# Edits to a nanobody designed against formylmethanofuran dehydrogenase

The target was a bacterial formylmethanofuran dehydrogenase, possibly a single domain of it.

Target sequence: MEIPDDLQKAIDFHGHLCPGLAIGYRAARGAMQRLGLKRAYDEELVCVVENKSCSVDAVQYLSGCTFGKGNLIFQDYGKQVFTFALRRRPESALRVSLKAGAIDAPHDGEHPAERRQRVLETLLSSALEELFYIEEVDFEMPEEAQIEPSIPCKNCGEPTMQSRLVSREGCLLCIPCSHGWQPPSR

Starting nanobody (numbered sequentially, like the target): QVQLVESGGGLVQAGDSLRLACAASGITSSINFMGWFRQAPGKEREYIARIGRSGSNTYYADSVKGRYTISRDNAKNTAYLQMNSLKPEDTANYYCAALESYIVYTTSERFDYWGQGTQVTVSS

In silico complex, binder last:
């Protein structure tokens, strides 16, 4: 099985090839192709992911939607589902959802290594529509992340984004300190 | 956890206007859509309107389009349903609903949280 260059780079980023990475690779590549994204610098992509598994690493690498940029959003539904939307055209949002039958049951007498290889070959070679439901959806675009100053927590001294400070008896505290966390002696 | 409380229902005459409010409390930052449903006696629940957090991602059922307007005030965590030119057929129990997902199908009637409802009665 030959590994495309973009998949190899996702493998290098993640650390290994696994069924989860292959799922995320196919979902992100397929969605971006349907959205017409060929490295356009003037469009901003947002992705909602519904799990924290290996598939999300492939989505981040291929799409450029990352936790740190704030354009990768997590909703903890435990599903291999990925929704891609452009800020300029949110009405064209695509929801990519892994089909229940995309990965079949183990065959009789099949060794785990044989199954793993067969599953990977299926995920990487099957038609996209055999693996996923792909549907246009109404998407509520989140606001972009804002740059804001940090202010030291009154209790622990750690710089904390202003919007994340809690006022307690006239003191601005980080959330852990507002719940009673005590720093070690310093 | 989100709680929804409707208000503003009552008895009005045909042709009147009425404004319903739905106040959300709890973890309201997680809500991306708010909607209104109604159920008349002996009828199935009807999905009548929805609004996204941005205020512009709206849906209206044909039965109310042009007469009802949904809006929201995110600072107050409140959705409103302005109902104009009311008819006796609009008599129903009106329910507020909220959805955490960023994604909704246009015709989806599945919401995560529901209010207890407020009665609107339109006499002829």
């Amino acid at each position: 099985m030959e590994i495309p260059d973009d998949l190899q780079k996702a493998i290098d980023f993640h650390g290994h090839l696994c069924p989860g990475l292959a799922i995320g690779y196919r979902a992100a590549r397929g969605a971006m192709q349907r959205l017409g994204l060929k490295r356009a610098y003037d469009e901003e992509l947002v992705c909602v992911v519904e799990n924290k598994s290996c598939s999300v690493d492939a989505v981040q690498y291929l799409s450029g939607c990352t936790f740190g940029k704030g354009n990768l959003i997590f909703q903890d539904y435990g599903k291999q589902v990925f929704t891609f939307a452009l800020r300029r055209r949110p009405e064209s949002a695509l929801r990519v959802s892994l089909k229940a039958g995309a990965i079949d049951a183990p065959h009789d007498g099949e060794h785990p290594a044989e199954r793993r290889q067969r599953v990977l070959e299926t995920l990487l070679s099957s038609a996209l529509e055999e693996l996923f439901y792909i549907e246009e959806v109404d998407f509520e675009m989140p606001e972009e992340a804002q740059i804001e100053p940090s202010i030291p927590c009154k209790n622990c001294g750690e710089p904390t984004m202003q919007s994340r400070l809690v006022s307690r008896e006239g003191c601005l505290l980080c959330i852990p300190c507002s719940h009673g966390w005590q720093p070690p002696s310093r | 956890q989100v709680q929804l409380v409707e208000s503003g229902g009552g008895l009005v005459q045909a042709g009147d206007s009425l404004r319903l409010a739905c106040a959300a409390s709890g973890i309201t930052s997680s809500i991306n859509f708010m909607g209104w449903f109604r159920q008349a006696p002996g009828k199935e629940r009807e999905y009548i309107a929805r609004i996204g957090r941005s205020g512009s991602n709206t849906y209206y059922a044909d039965s109310v389009k042009g007469r009802y307007t949904i809006s929201r005030d995110n600072a107050k965590n409140t959705a409103y349903l302005q109902m104009n030119s009311l008819k006796p057929e609009d008599t129903a129990n009106y329910y507020c609903a909220a959805l955490e997902s960023y994604i909704v199908y246009t015709t989806s009637e599945r919401f995560d949280y529901w209010g207890q409802g407020t009665q609107v009665t339109v006499s002829s």

All structures and effects on binding described here were predicted by computation, not measured.

## 1. S54Y + Y105I

The pair S54Y + Y105I was predicted to impair binding severely. In the parent sequence, S54 of CDR2 hydrogen-bonded to target E140, while Y105 of CDR3 hydrogen-bonded to target R95 and E135. The edited nanobody could not be placed reliably. A bulky ring may have crowded the first site, and isoleucine could not supply the polar bonds at the second.

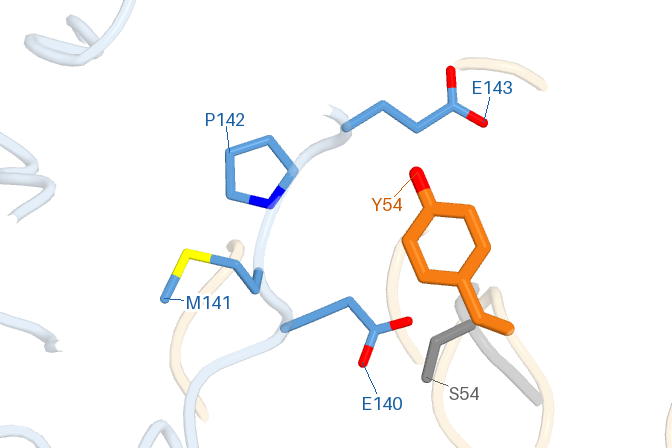
S54Y near target E140, P142 and E143, with the old side chain in gray, the new one in orange and target residues in blue. Throughout, dashed lines are the polar contacts of just the one model drawn; only those that persist from model to model count as bonds in the text.

## 2. F33I + Y105L

F33I + Y105L was predicted to impair binding. F33, in CDR1, had rested against target E140, and Y105 against target E135 and V137. Both aromatic rings gave way to smaller aliphatic groups, and no dependable complex emerged. Losing the tyrosine hydroxyl beside charged target residues was again a possible cause.

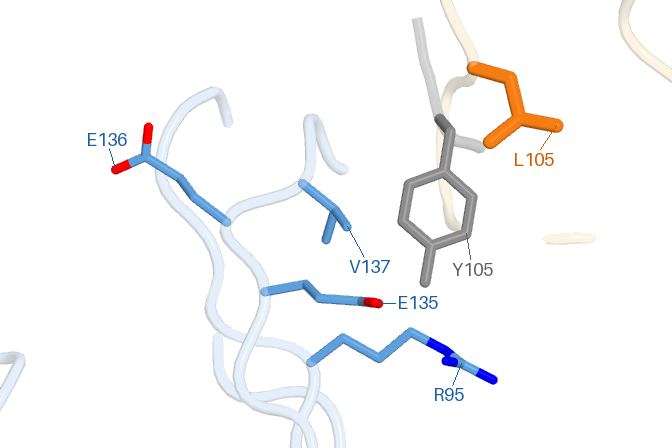
Y105L beside target R95, E135, E136 and V137.

## 3. R50K + E100N

A large loss of binding was predicted for R50K + E100N. R50 of CDR2 had formed a salt bridge with target D138, and E100 of CDR3 a hydrogen bond through its backbone to target Q75. Lysine kept the charge but lacked arginine's broad hydrogen-bonding group. With the new binding mode uncertain, neither edit could be singled out.

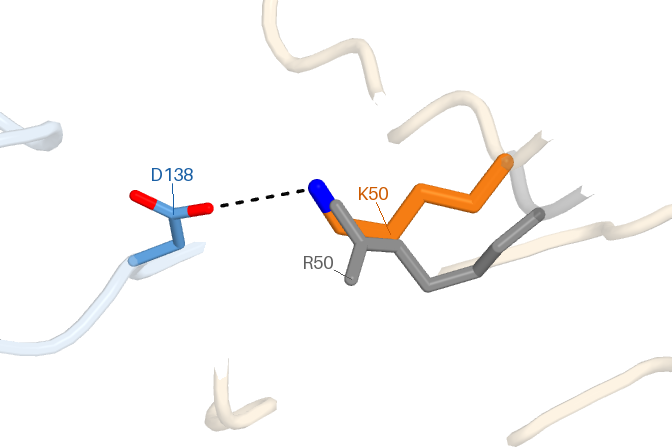
R50K beside target D138.

## 4. S101T + T106K

Together, the CDR3 edits S101T + T106K were predicted to impair binding greatly. S101 had only grazed target Q75 and Y77, whereas T106 had hydrogen-bonded to target D138. The model found no convincing arrangement for the new complex, and the earlier contacts offered no clear explanation.

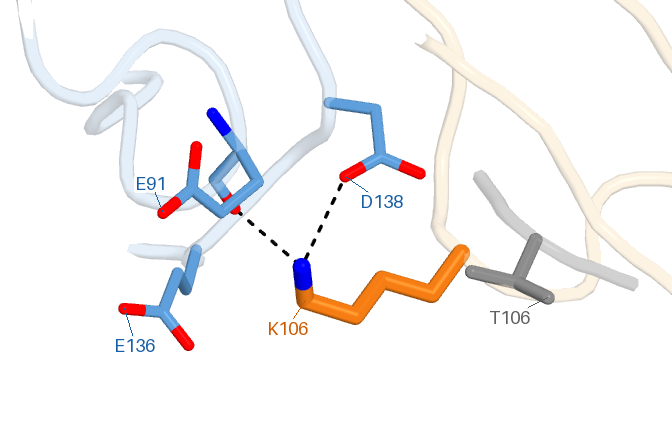
T106K near target E91, E136 and D138.

## 5. S54R + N57Y

Predicted binding fell sharply with S54R + N57Y. In CDR2, both original residues had hydrogen-bonded to target E140, and N57 also to the backbone of target F139. No reliable complex was obtained. Although arginine could complement a glutamate, these larger side chains may have fitted poorly where short polar groups had approached the target closely.

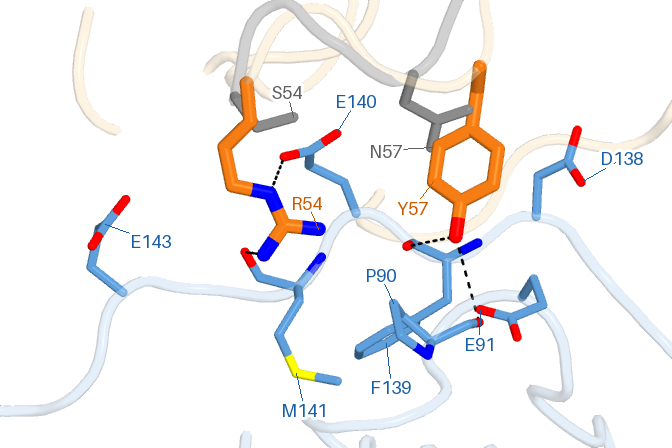
S54R + N57Y near target E91, D138, F139 and E140.

## 6. R53S + T106S

R53S + T106S was predicted to impair binding. In CDR2, S53 preserved the arginine's backbone hydrogen bond and packing with target E140 and added another hydrogen bond. S106, however, lost the threonine's bond to target D138 and scarcely reached it. That loss, or the removal of a positive charge near an acidic surface, may have outweighed the gain.

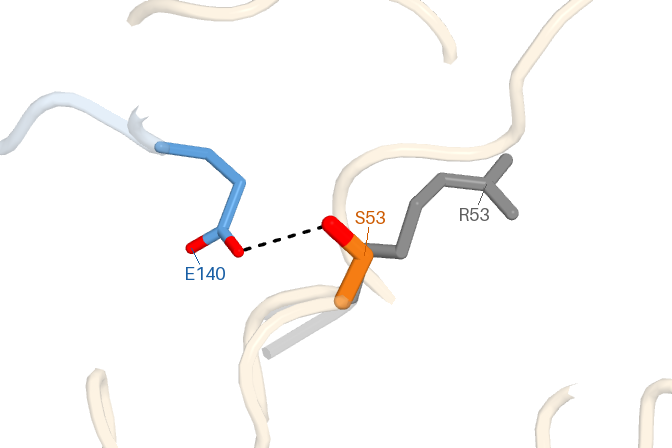
R53S beside target E140.

## 7. Y105R + T106K

The combination Y105R + T106K was predicted to improve binding and became the parent sequence. R105 replaced the tyrosine's hydrogen bonds with a salt bridge to target E135, despite lying near the like-charged target R95. Where threonine had offered a hydrogen bond, K106 formed a salt bridge with target D138, packed along target E136 to D138 and hydrogen-bonded to the backbone of target E91.

Long, positive side chains plausibly suited this acidic stretch. Since T106K had also appeared in design 4, its effect seemed to depend on the accompanying edit.

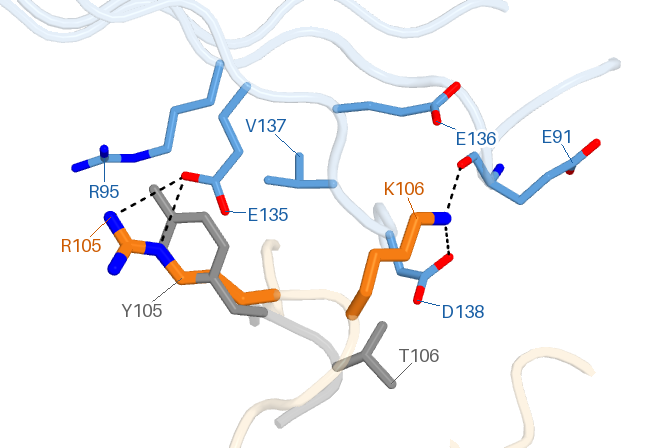
Y105R + T106K among target E91, R95, E135, E136 and D138.

## 8. G52V + Y102D

G52V + Y102D was predicted to impair binding severely. G52 of CDR2 had made only marginal contact with target E140, but Y102 of CDR3 had lain against target I73, Q75, F139 and P142. The variant had no trustworthy placement. Aspartate probably suited that largely hydrophobic patch poorly, and valine may have crowded the space left by glycine.

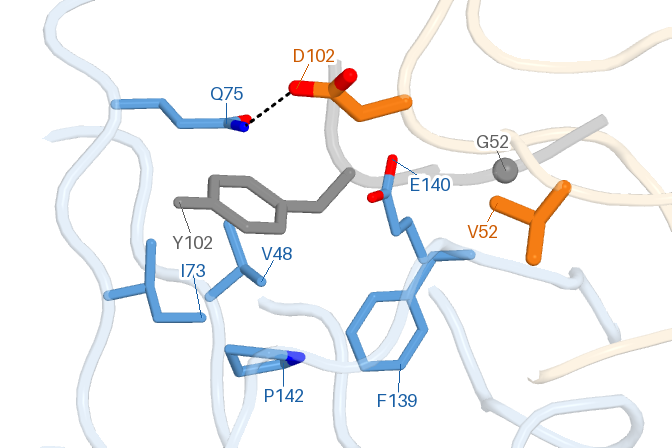
G52V + Y102D near target V48, I73, Q75, F139, E140 and P142.

## 9. Y102I + I103V

Predicted binding was essentially unchanged by Y102I + I103V, and the parent sequence was retained. I102 kept the backbone hydrogen bonds to target Q75 and E140 and packed against target V48, I73, F139 and E140. Next along CDR3, V103 maintained the isoleucine's contacts with target V48, T83 and V137 and added F139.

Nearby gains and losses may have balanced: binder S101 acquired a hydrogen bond to target Q75, for example, while binder E100 lost one. The patch apparently tolerated aliphatic side chains.

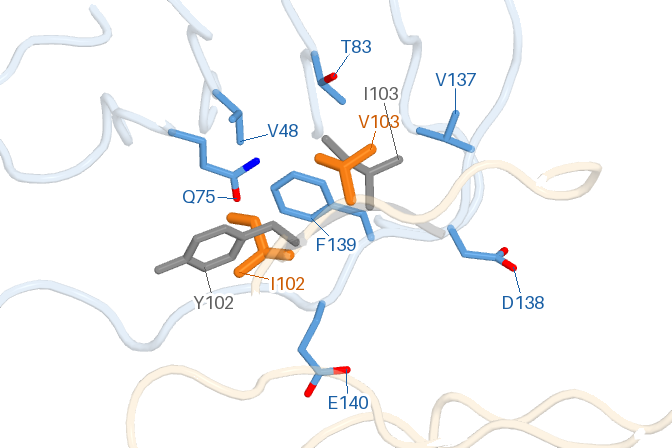
Y102I + I103V against target V48, Q75, T83, V137 and F139.

## 10. N32R + K106Y

For N32R + K106Y, the prediction was a large loss of binding. N32 of CDR1 had packed against target E140, and K106 had engaged target D138 and the E91 backbone. The new complex could not be modelled with confidence. Tyrosine could not preserve the salt bridge, although the longer side chain at position 32 may also have contributed.

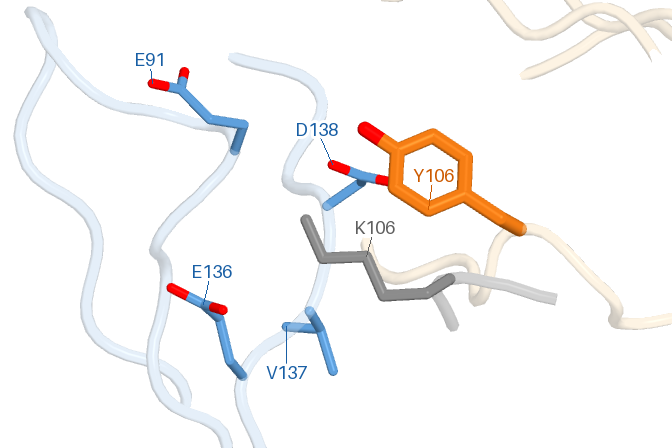
K106Y, laid onto the earlier design's pose, near target E91, E136, V137 and D138.

## 11. N57L + R105K

N57L + R105K was predicted to leave binding about the same and was not carried forward. L57 exchanged the asparagine's hydrogen bonds for packing against target P90, E91, D138 and E140. K105 kept the salt bridge to target E135 without closely approaching target R95. These features may have offset the lost hydrogen bonds, which included those from the backbones of binder E100 and Y102 to target Q75.

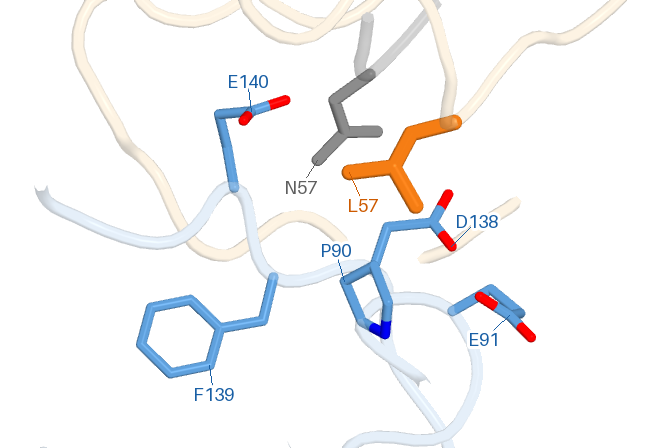
N57L near target P90, E91, D138, F139 and E140.

## 12. Y102H + I103W

With Y102H + I103W, binding was predicted to improve, and both edits entered the parent sequence. H102 retained the tyrosine's backbone bonds, packed against target V48, I73, F139 and P142, and added a hydrogen bond to the backbone of target E140. W103 still touched target T83 and V137 but exchanged V48 for R95. Its broad ring may have covered these strands well and lain favorably against the arginine, though the two edits were not tested separately.

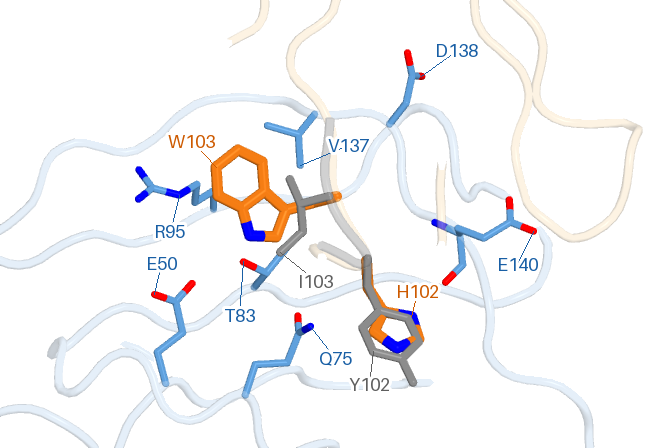
Y102H + I103W near target Q75, T83, R95, V137 and E140.

## 13. N32L + S101G

N32L + S101G was predicted to impair binding. L32 packed against target E140 as asparagine had, and G101, like serine, made little contact. Neighboring binder residues E100 and H102, however, both lost their backbone hydrogen bonds to target Q75. Glycine may have loosened this part of CDR3.

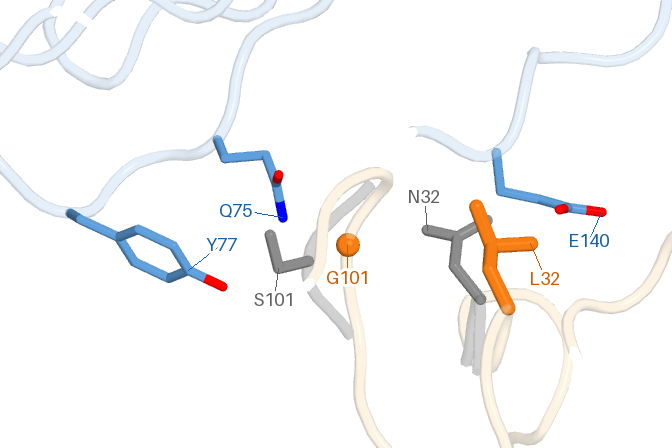
N32L + S101G near target Q75, Y77 and E140.

## 14. R105K + K106R

Exchanging the two basic residues, R105K + K106R, was predicted to impair binding. K105 reproduced the arginine's contacts, including its proximity to target R95. R106 formed salt bridges with target E136 and D138 but lost the lysine's packing on E136 and its bond to the E91 backbone. Positive charge alone seemed insufficient, and the shape of each side chain probably mattered too.

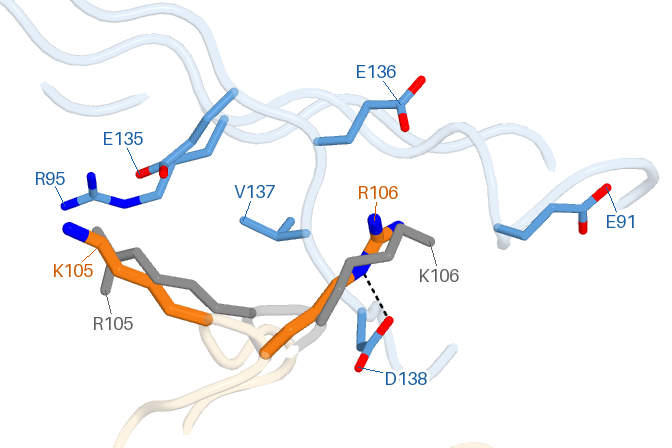
R105K + K106R among target E91, R95, E135, E136 and D138.

## 15. R53Y + N57H

A steep decline in binding was predicted for R53Y + N57H. Y53 kept the contacts with target E140 but lacked arginine's charge. H57 merely packed against target D138, giving up the asparagine's hydrogen bonds to target F139 and E140. Binder E100 and K106 also lost their bonds to target Q75 and E91, respectively, suggesting that the disturbance spread into CDR3.

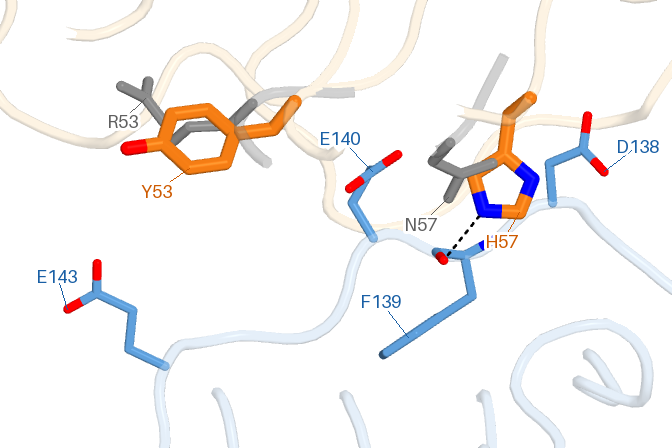
R53Y + N57H near target D138, F139, E140 and E143.

## 16. S101Q + H102Y

S101Q + H102Y was predicted to improve binding and gave the next parent sequence. Q101, like serine, only brushed target Q75 and Y77. The restored Y102 packed against target V48, I73, Q75 and F139 and kept its backbone pairing with E140. It lacked the histidine's other hydrogen bonds and its contact with target P142, and binder K106 no longer packed against target E136. These contacts did not readily explain the gain.

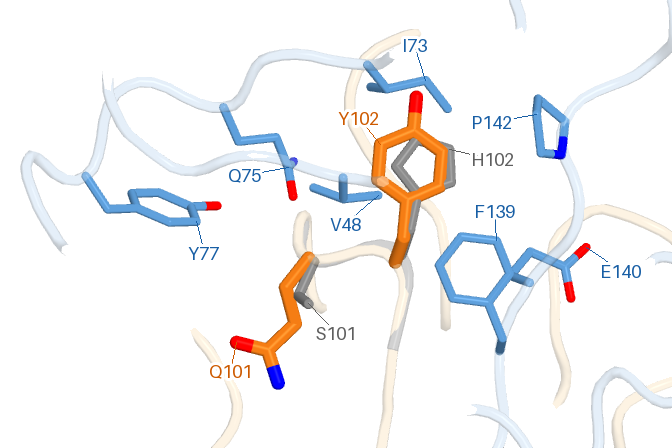
S101Q + H102Y near target V48, I73, Q75, Y77, F139 and E140.

## 17. R53N + Q101L

The edits R53N + Q101L were predicted to impair binding greatly. N53 preserved the arginine's backbone bond and packing with target E140, and L101 packed against target Y77, which glutamine had scarcely reached. No lost contact accounted for the result. As in designs 6 and 15, however, position 53 lost its positive charge, which may have attracted the acidic target surface.

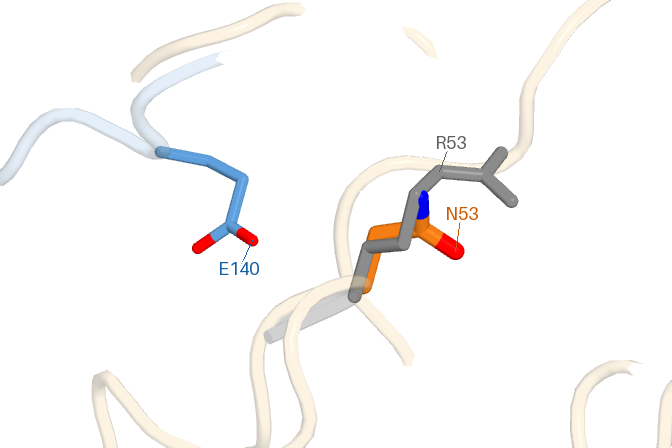
R53N beside target E140.

## 18. F33P + Y102F

F33P + Y102F was predicted to impair binding severely. F33 had lain against target E140 and Y102 against the hydrophobic patch, but the variant could not be positioned with confidence. Because isoleucine and histidine had been accommodated at position 102, the missing hydroxyl seemed a less likely cause than proline, which removed the aromatic ring at position 33 and may have distorted CDR1.

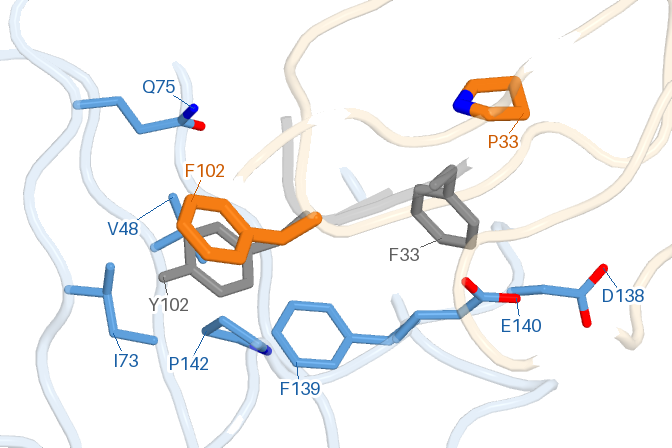
F33P + Y102F near target V48, I73, Q75, D138, F139 and E140.

## What the predictions favored

Design 16 was the best overall. It differed from the start by S101Q + I103W + Y105R + T106K, had a confidently modelled interface and was predicted to bind far better.

Final sequence: QVQLVESGGGLVQAGDSLRLACAASGITSSINFMGWFRQAPGKEREYIARIGRSGSNTYYADSVKGRYTISRDNAKNTAYLQMNSLKPEDTANYYCAALEQYWVRKTSERFDYWGQGTQVTVSS

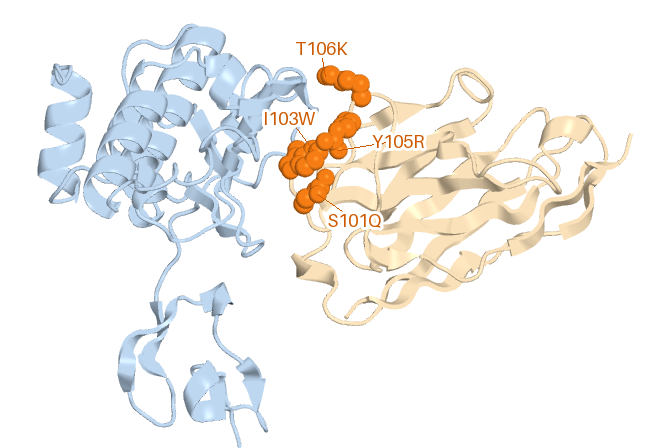
The final complex, with the target in pale blue, the binder in pale orange and side chains that differ from the start as orange spheres.

The interface centered on the acidic target segment from E135 to E140. CDR3 paired with its backbone through Y102 and V104, while binder E100 hydrogen-bonded to target Q75. The predictions favored an uncharged residue at binder position 102, such as tyrosine, to cover target V48, I73 and F139, and a hydrophobic one at 103, with tryptophan spanning target T83, R95 and V137 in the best design.

They also favored positive side chains facing the acids: binder R105 at target E135, and binder R50 and K106 at target D138. Around target E140, the preferred arrangement kept binder N32, F33 and R53 for packing, with small polar S54 and N57 for hydrogen bonds, although leucine at 57 was tolerated in one pair.

Because edits came in pairs, individual cautions remained inferences. The predictions argued against aspartate at binder position 102, aliphatic residues at 105, bulky residues at 54, rings at 57, replacing F33, removing the charge at 53 or 106, and assuming that lysine and arginine were interchangeable.